# Editing a minibinder against an Asgard thioredoxin domain-containing protein

The starting design is a helical minibinder of 80 residues. It lies mainly along loops of its target, a thioredoxin domain-containing protein from the Asgard group. All structures here are modeled, and every effect on binding is a prediction, not a measurement.

Target (possibly one domain of the protein): MTTLSEIRPDAPSSNEAIEIIKPAYRGGFIRQRDEYKLNSEAVEKLKGLINDYTVVILFADWCGDSRRALPVLALLEQELGKTIPALGGMTKPPYGSGKHWAVPPSPPEVDICDVTSSPTIMIFDKDGDEVGRIKTRPKMTPTIEDEIVKIIEDSRGNVRTL

Starting design: MSENAKKLLDYMRSLYSKVLDSEEDVDLAMAYLKSNIENGTVKQAEIVKNYLIEFLKEEVSPEQLQKMKELFDAVIKEKQ

Predicted starting complex, target first:
Amino acid sequence: MTTLSEIRPDAPSSNEAIEIIKPAYRGGFIRQRDEYKLNSEAVEKLKGLINDYTVVILFADWCGDSRRALPVLALLEQELGKTIPALGGMTKPPYGSGKHWAVPPSPPEVDICDVTSSPTIMIFDKDGDEVGRIKTRPKMTPTIEDEIVKIIEDSRGNVRTL
Amino acid sequence: MSENAKKLLDYMRSLYSKVLDSEEDVDLAMAYLKSNIENGTVKQAEIVKNYLIEFLKEEVSPEQLQKMKELFDAVIKEKQ
């Protein structure tokens, strides 16, 4: 079971993480952040929801899906005024090695949190329990910010008041 | 930073330099390890120790692995 306490407390923010990406890849992340336009309706919903949730991303700088995702979260940090921790360096093991993502320089969190795809965006509630994740790309909505809203809204609809 | 933490980090950099593919990978792996040692709990340090044992057991000698374990245990003891 994945809980927020399993994420290192000093993870960089999404904006800080872009600044420490390897130089060969960093420019693509910066351009995406500069050019992407957040869905304003999703942002407005998140302003009402996000105080009760924490979003975390694990990613790889060589990964195209990561290059599209991390900048969106960096923009959300700015719009929401809330840190979105980001851990880079996800590394595939050699083909045929029998190892999963859990090889350095991957953060140990890939193993601890059962992360199997680059990127993985996890959403935790106020108790630190994971309520959902986005693997690679949004699957239910057209954008990452819409998908975060949907995951949060679906988690609220599943809570039973007794 | 404690003397035991410095010994562990110096030793681990030497092991990573032998087994990882680039200086950038070594630097990132070292940054994560330093974070876990300086800012993590005893539980997090034990998890990282076990993660590294599983990675290194086929990459380094049993003597090197044992030295890593001893250095790690000294650091963990300081956290308790």

The binder's second helix runs from target Lys22 to target Arg8 and Asp10, with binder Tyr32 between them. Its third helix covers much of the target's proline-rich stretch from Ala102 to Ile112, while binder Tyr16 and Leu20 rest on target Pro104.

## 1. N39Y+G40K

Q: Binder Asn39 in helix 2 hydrogen-bonds to target Asp10, and binder Gly40, in the next loop, has no steady contact. How does predicted binding shift, if at all, with N39Y+G40K?

A: It shifts far downward. The mutant has no reliable pose, so no contacts explain the drop, and neither edit can be singled out. The starting design stays.

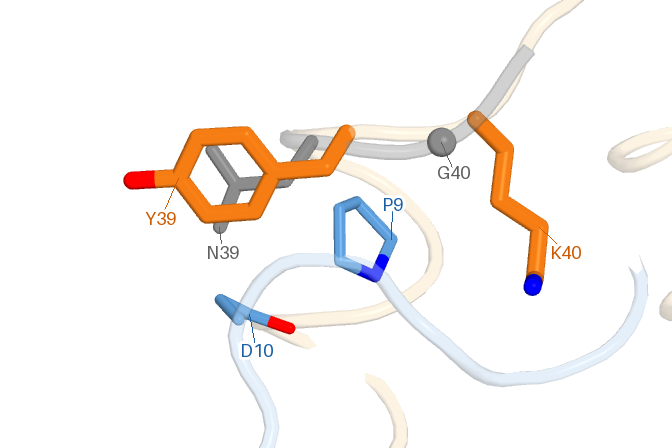
N39Y+G40K laid onto the earlier pose near target Pro9 and Asp10, with old side chains gray, new ones orange and target residues blue. In every panel, a dashed line is a polar contact in that particular model; the text follows the consensus of the predictions, so the two can differ.

## 2. E24D

Q: Binder Glu24 in helix 2 leans against target Lys22. Does E24D help or hurt predicted binding?

A: It hurts badly, leaving the binder's placement uncertain. Aspartate keeps the charge but is one carbon shorter, so reach may matter here.

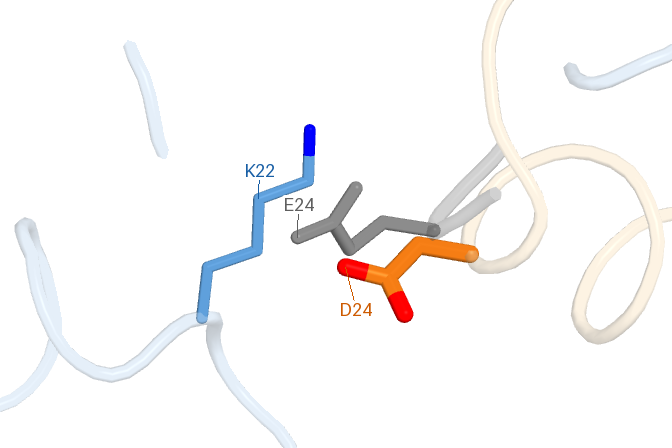
E24D beside target Lys22.

## 3. N36D+Y51L

Q: Binder Asn36 in helix 2 hydrogen-bonds to target Arg8. Binder Tyr51 in helix 3 touches target Ala102, Val103, Pro104 and Pro108 and hydrogen-bonds to the Ser106 backbone. Quick check on N36D+Y51L: predicted gain, loss, or wash?

A: Gain, and this becomes the best design so far. Asp36 forms a salt bridge with target Arg8, and Leu51 sits against target Pro108 and Asp111. The salt bridge to target Lys22 passes from binder Asp25 to Glu24. Pairing charges at Arg8 plausibly helps, but either edit could be responsible.

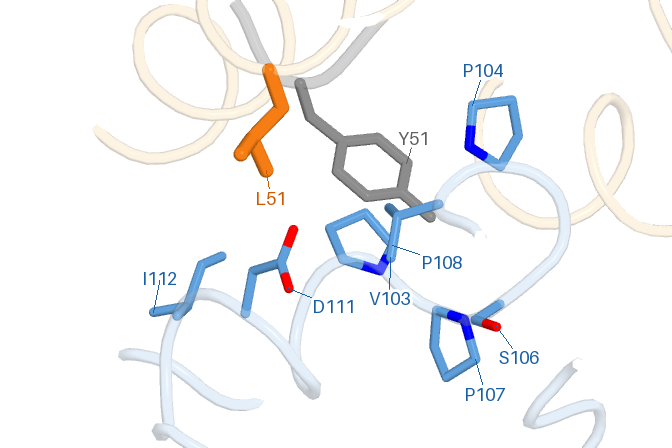
Y51L among target Val103, Pro104, Pro108 and Asp111.

## 4. S35H+L51F

Q: Binder Ser35 in helix 2 hydrogen-bonds to target Arg8 and Asp10, while binder Leu51 meets target Pro108 and Asp111. Plainly, does S35H+L51F help or harm predicted binding?

A: It harms it greatly, and no dependable complex emerges. Both replacements are bulkier rings, so crowding at either site is possible.

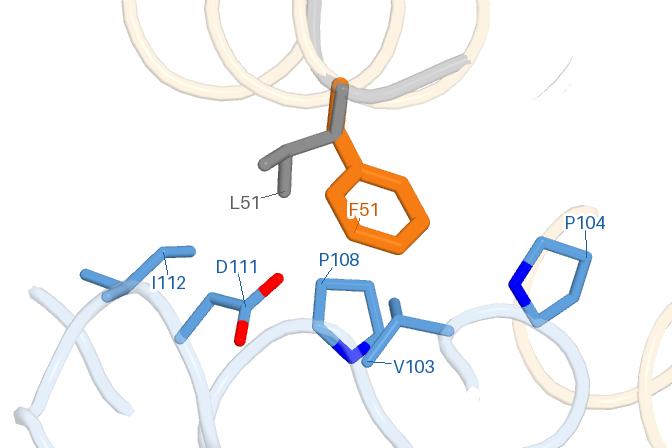
L51F laid onto the earlier pose near target Pro108 and Asp111.

## 5. N39Y

Q: Binder Asn39 lies against target Asp10 and hydrogen-bonds to it. How does computed binding shift, if at all, with N39Y alone?

A: It shifts upward, and the edit is kept. Tyr39 gives up the hydrogen bond and covers target Pro9 and Asp10; aromatic rings often suit proline, which may explain the gain. Binder Asp25 also takes back the salt bridge to target Lys22. This same edit was part of losing mutant 1, so the accompanying residues matter.

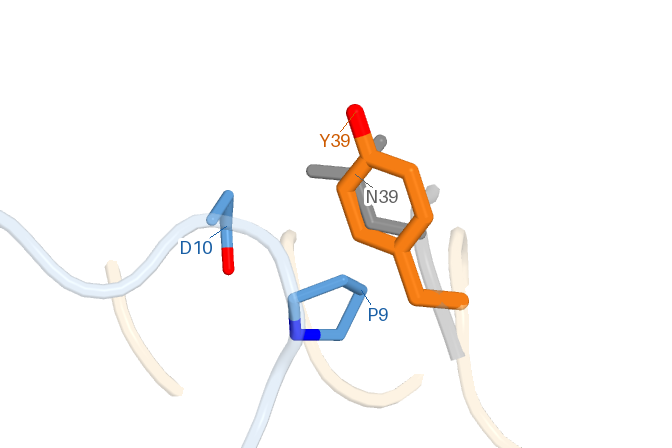
N39Y beside target Pro9 and Asp10.

## 6. L28E+D36I

Q: Binder Leu28 in helix 2 rests on target Pro105, and binder Asp36 pairs with target Arg8. Does L28E+D36I help or hurt modeled binding?

A: It hurts severely, with no trustworthy pose. Placing a charge against proline and removing a salt bridge could each be costly.

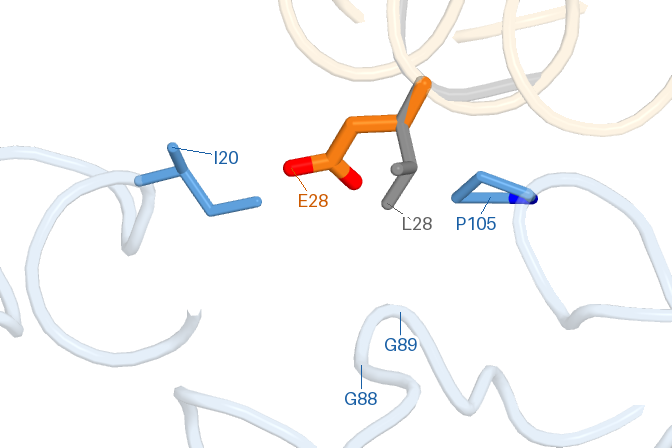
L28E laid onto the earlier pose near target Gly88, Gly89 and Pro105.

## 7. A29Y

Q: Binder Ala29 in helix 2 touches target Pro105. Is A29Y a predicted gain, loss, or wash?

A: A large loss, and the binder cannot be placed with confidence. The helix probably lies too close to the target here to fit a tyrosine.

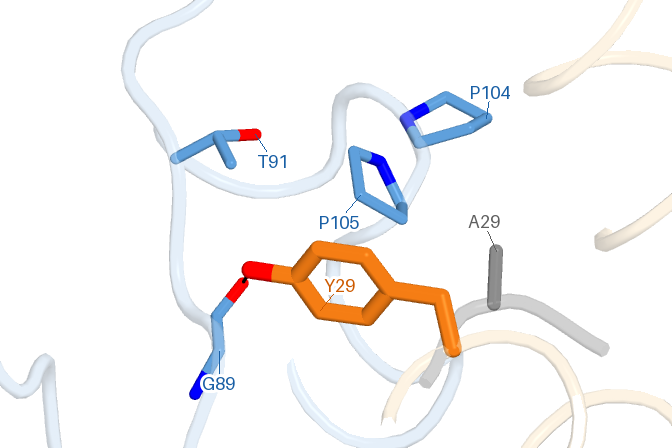
A29Y near target Gly89, Thr91, Pro104 and Pro105.

## 8. L28S

Q: Binder Leu28 offers target Pro105 a nonpolar surface. Does L28S help or harm expected binding?

A: It harms it greatly, and the pose becomes unreliable. Small, polar serine probably cannot replace leucine's hydrophobic bulk, and it also favors a helix less.

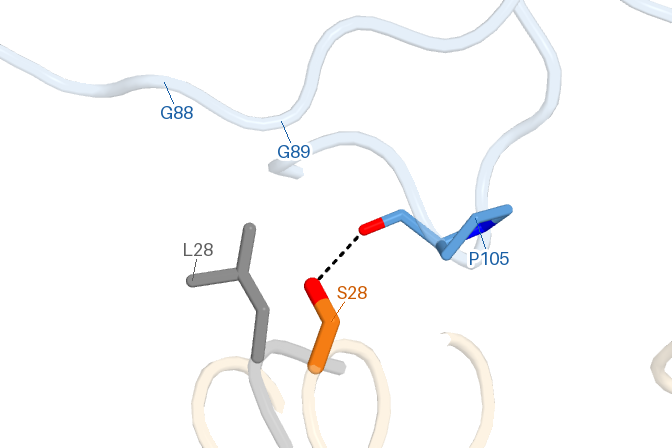
L28S near target Gly88, Gly89 and Pro105.

## 9. L20F

Q: Binder Leu20, in the loop after helix 1, contacts target Pro104. Which way, if any, does L20F shift predicted binding?

A: Downward. Phe20 reaches both Pro104 and Pro105 of the target, so the contacts do not explain the decline. Touching more of the target need not improve a design.

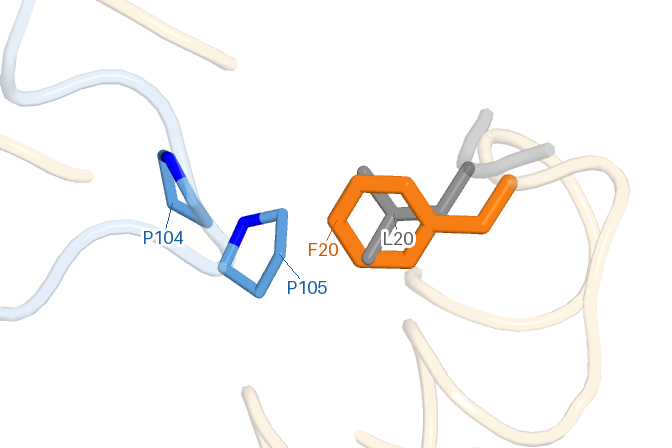
L20F beside target Pro104 and Pro105.

## 10. S35N+L51R

Q: Binder Ser35 bonds to target Arg8 and Asp10, and binder Leu51 now touches target Ala102, Pro108 and Asp111. Does S35N+L51R help or hurt computed binding?

A: It hurts a great deal, and no clear placement results. Asparagine may disturb serine's hydrogen bonds, or arginine may fit poorly on a largely nonpolar patch, despite the nearby target Asp111.

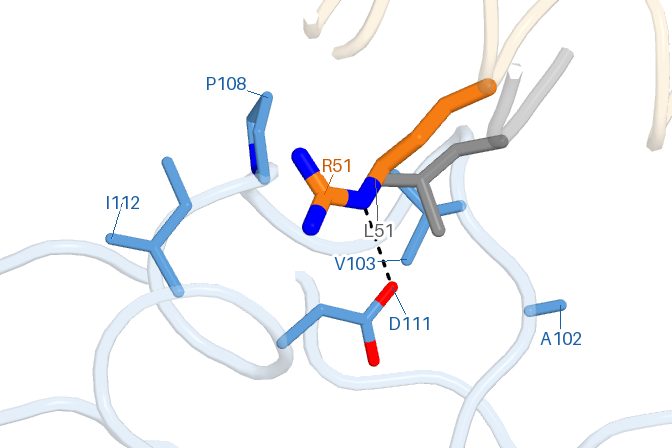
L51R among target Ala102, Pro108, Asp111 and Ile112.

## 11. Y32M+D36W

Q: Binder Tyr32 nestles among target Arg8, Leu87, Pro105, Ser106 and Pro107. It hydrogen-bonds to the target's Gly88 backbone and, through its own backbone, to Arg8, which also pairs with binder Asp36. Quick check on Y32M+D36W: predicted gain, loss, or wash?

A: A heavy loss, without a credible pose. Losing the well-surrounded ring, the salt bridge or both could account for it.

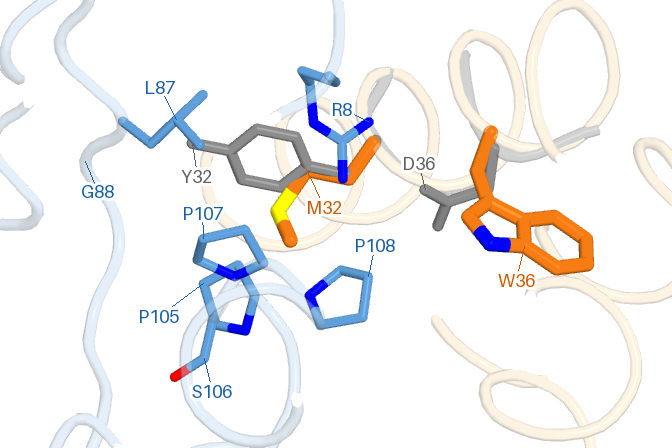
Y32M+D36W laid onto the earlier pose near target Arg8, Leu87, Gly88 and Pro107.

## 12. S35D+E54N

Q: Binder Ser35 links target Arg8 and Asp10, while binder Glu54 in helix 3 only grazes target Lys99. Plainly, does S35D+E54N help or harm predicted binding?

A: It harms it severely, leaving the pose unresolved. Target Asp10 might repel the new Asp35, although E54N could also be responsible.

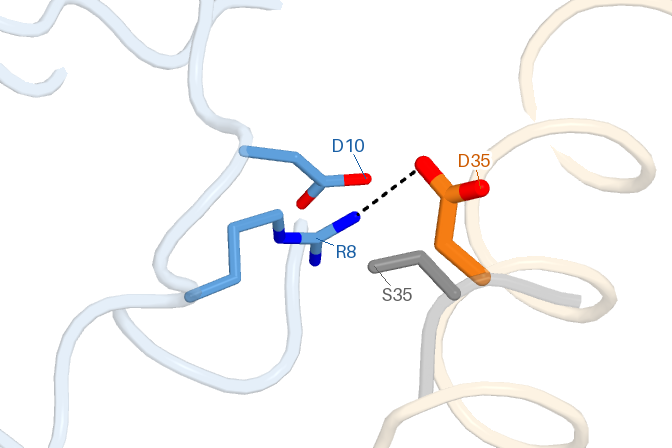
S35D beside target Arg8 and Asp10.

## 13. E54L

Q: Binder Glu54 has only marginal contact with target Lys99. How does modeled binding shift, if at all, with E54L?

A: It shifts sharply downward, with no convincing complex. So faint a contact does not explain the drop, though longer-range attraction between charges may contribute.

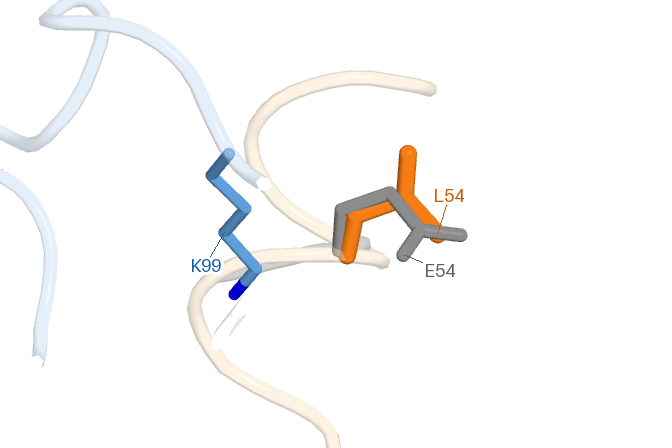
E54L laid onto the earlier pose near target Lys99.

## 14. D25P+D36T

Q: Binder Asp25 in helix 2 touches target Pro105 and forms a salt bridge with target Lys22, as binder Asp36 does with target Arg8. Does D25P+D36T help or hurt predicted binding?

A: It hurts badly, and the binder's position is uncertain. Neither replacement can form a salt bridge, and proline may also distort the helix.

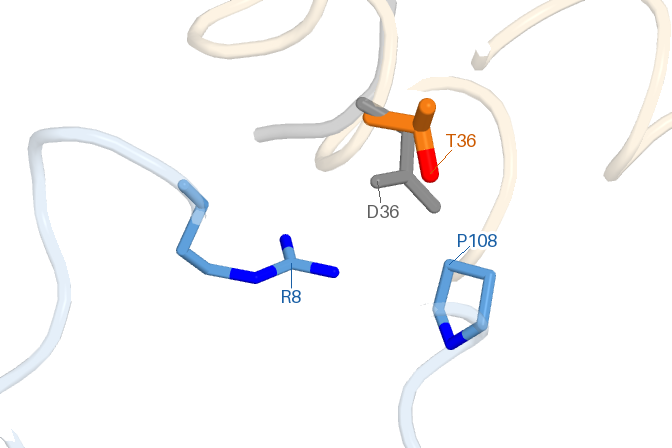
D36T laid onto the earlier pose near target Arg8 and Pro108.

## 15. L28M

Q: Binder Leu28 lies against target Pro105. Is L28M a computed gain, loss, or wash?

A: A wash, so the best design so far keeps leucine. Met28 touches target Gly89 as well as Pro105, and binder Glu59 gains a salt bridge with target Lys99. Methionine probably preserves the nonpolar bulk that serine lacks.

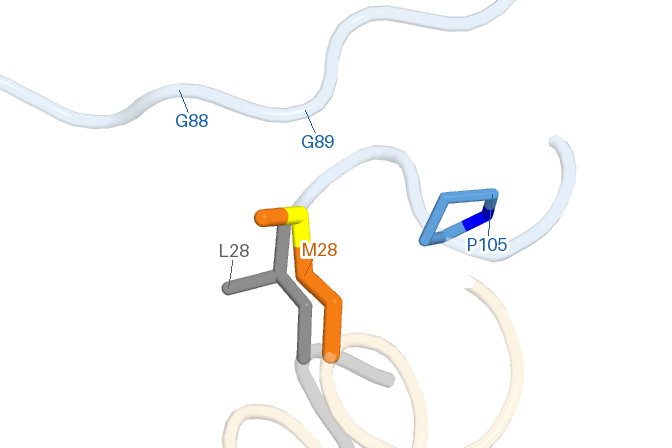
L28M near target Gly88, Gly89 and Pro105.

## 16. G40K+V48I

Q: Binder Gly40 has no lasting target contact, and binder Val48 in helix 3 rests on target Pro108. Does G40K+V48I help or harm predicted binding?

A: It helps, and both edits are kept. Lys40 forms a salt bridge with target Glu109 and hydrogen-bonds to the target's Glu6 backbone, despite approaching the like charge of target Arg8. Ile48 stays on Pro108. Binder Leu52 gains target Pro104, while binder Leu28 and Tyr32 leave target Pro105 and binder Ile47 leaves target Ile112. The new polar contacts may drive the gain, but neither edit is tested alone, and Lys40 also appears in losing mutant 1.

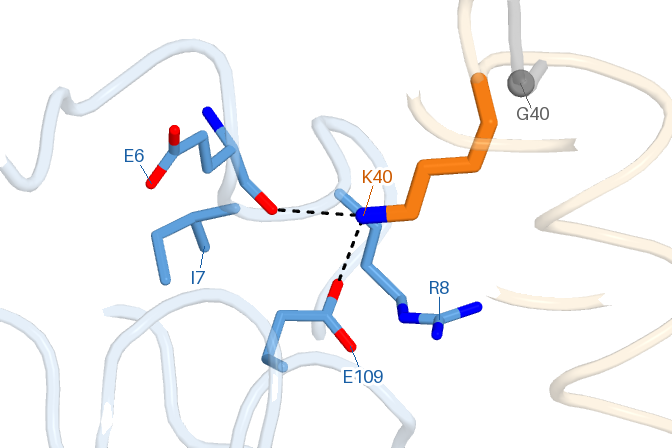
G40K near target Glu6, Arg8 and Glu109.

## 17. Y32F

Q: Binder Tyr32 contacts target Arg8, Leu87, Ser106 and Pro107, and still hydrogen-bonds to Arg8 and the Gly88 backbone. How does predicted binding shift, if at all, with Y32F?

A: It shifts far downward, so tyrosine stays. Phe32 keeps the packing and the backbone bond to target Arg8, but lacks the hydroxyl that reaches target Gly88. Binder Leu51 also loses target Pro108. The missing hydrogen bond is the likeliest cause.

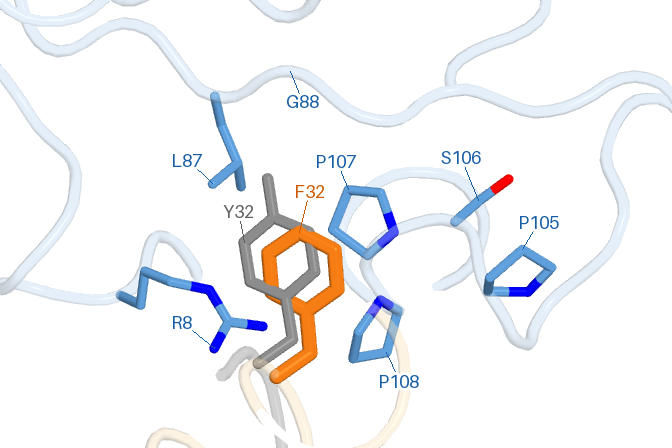
Y32F among target Arg8, Leu87, Gly88, Ser106 and Pro107.

## What this target wants from a binder

The best design overall is mutant 16, carrying N36D+N39Y+G40K+V48I+Y51L. It is predicted to bind far better than the start, with a confidently modeled interface.

Final design: MSENAKKLLDYMRSLYSKVLDSEEDVDLAMAYLKSDIEYKTVKQAEIIKNLLIEFLKEEVSPEQLQKMKELFDAVIKEKQ

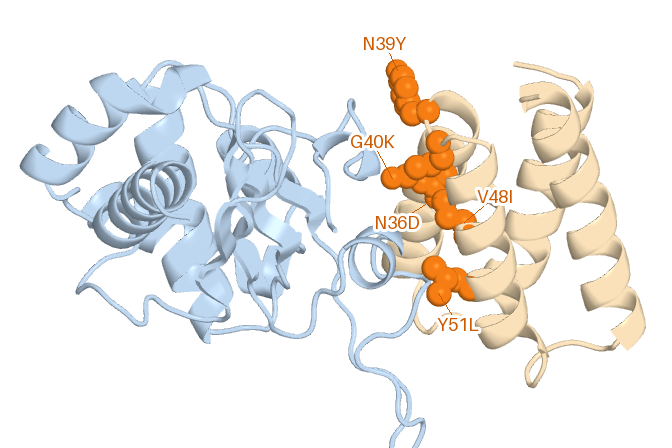
The final complex, with the target pale blue, the binder pale orange and side chains that differ from the start as orange spheres.

The predictions favor tyrosine at binder position 32, with its ring among the target's loops and its hydroxyl on the target's Gly88 backbone. Around target Arg8, Pro9 and Asp10, they favor a small hydrogen-bonding Ser35, an acidic Asp36 and an aromatic Tyr39. The evidence for positions 35 and 36 comes only from paired edits.

Along the target's prolines, the models prefer leucine at binder position 20, leucine or methionine at 28 and a small alanine at 29. Aliphatic Ile48 and Leu51, and Lys40 facing target Glu109, are each favored as part of a pair. The binder's acidic Glu24 and Asp25 near target Lys22, and Glu54 near target Lys99, appear worth keeping.

The predictions disfavor large rings at binder positions 20 and 29, a polar residue at 28, a shorter acid at 24, leucine at 54 and removal of the hydroxyl at 32.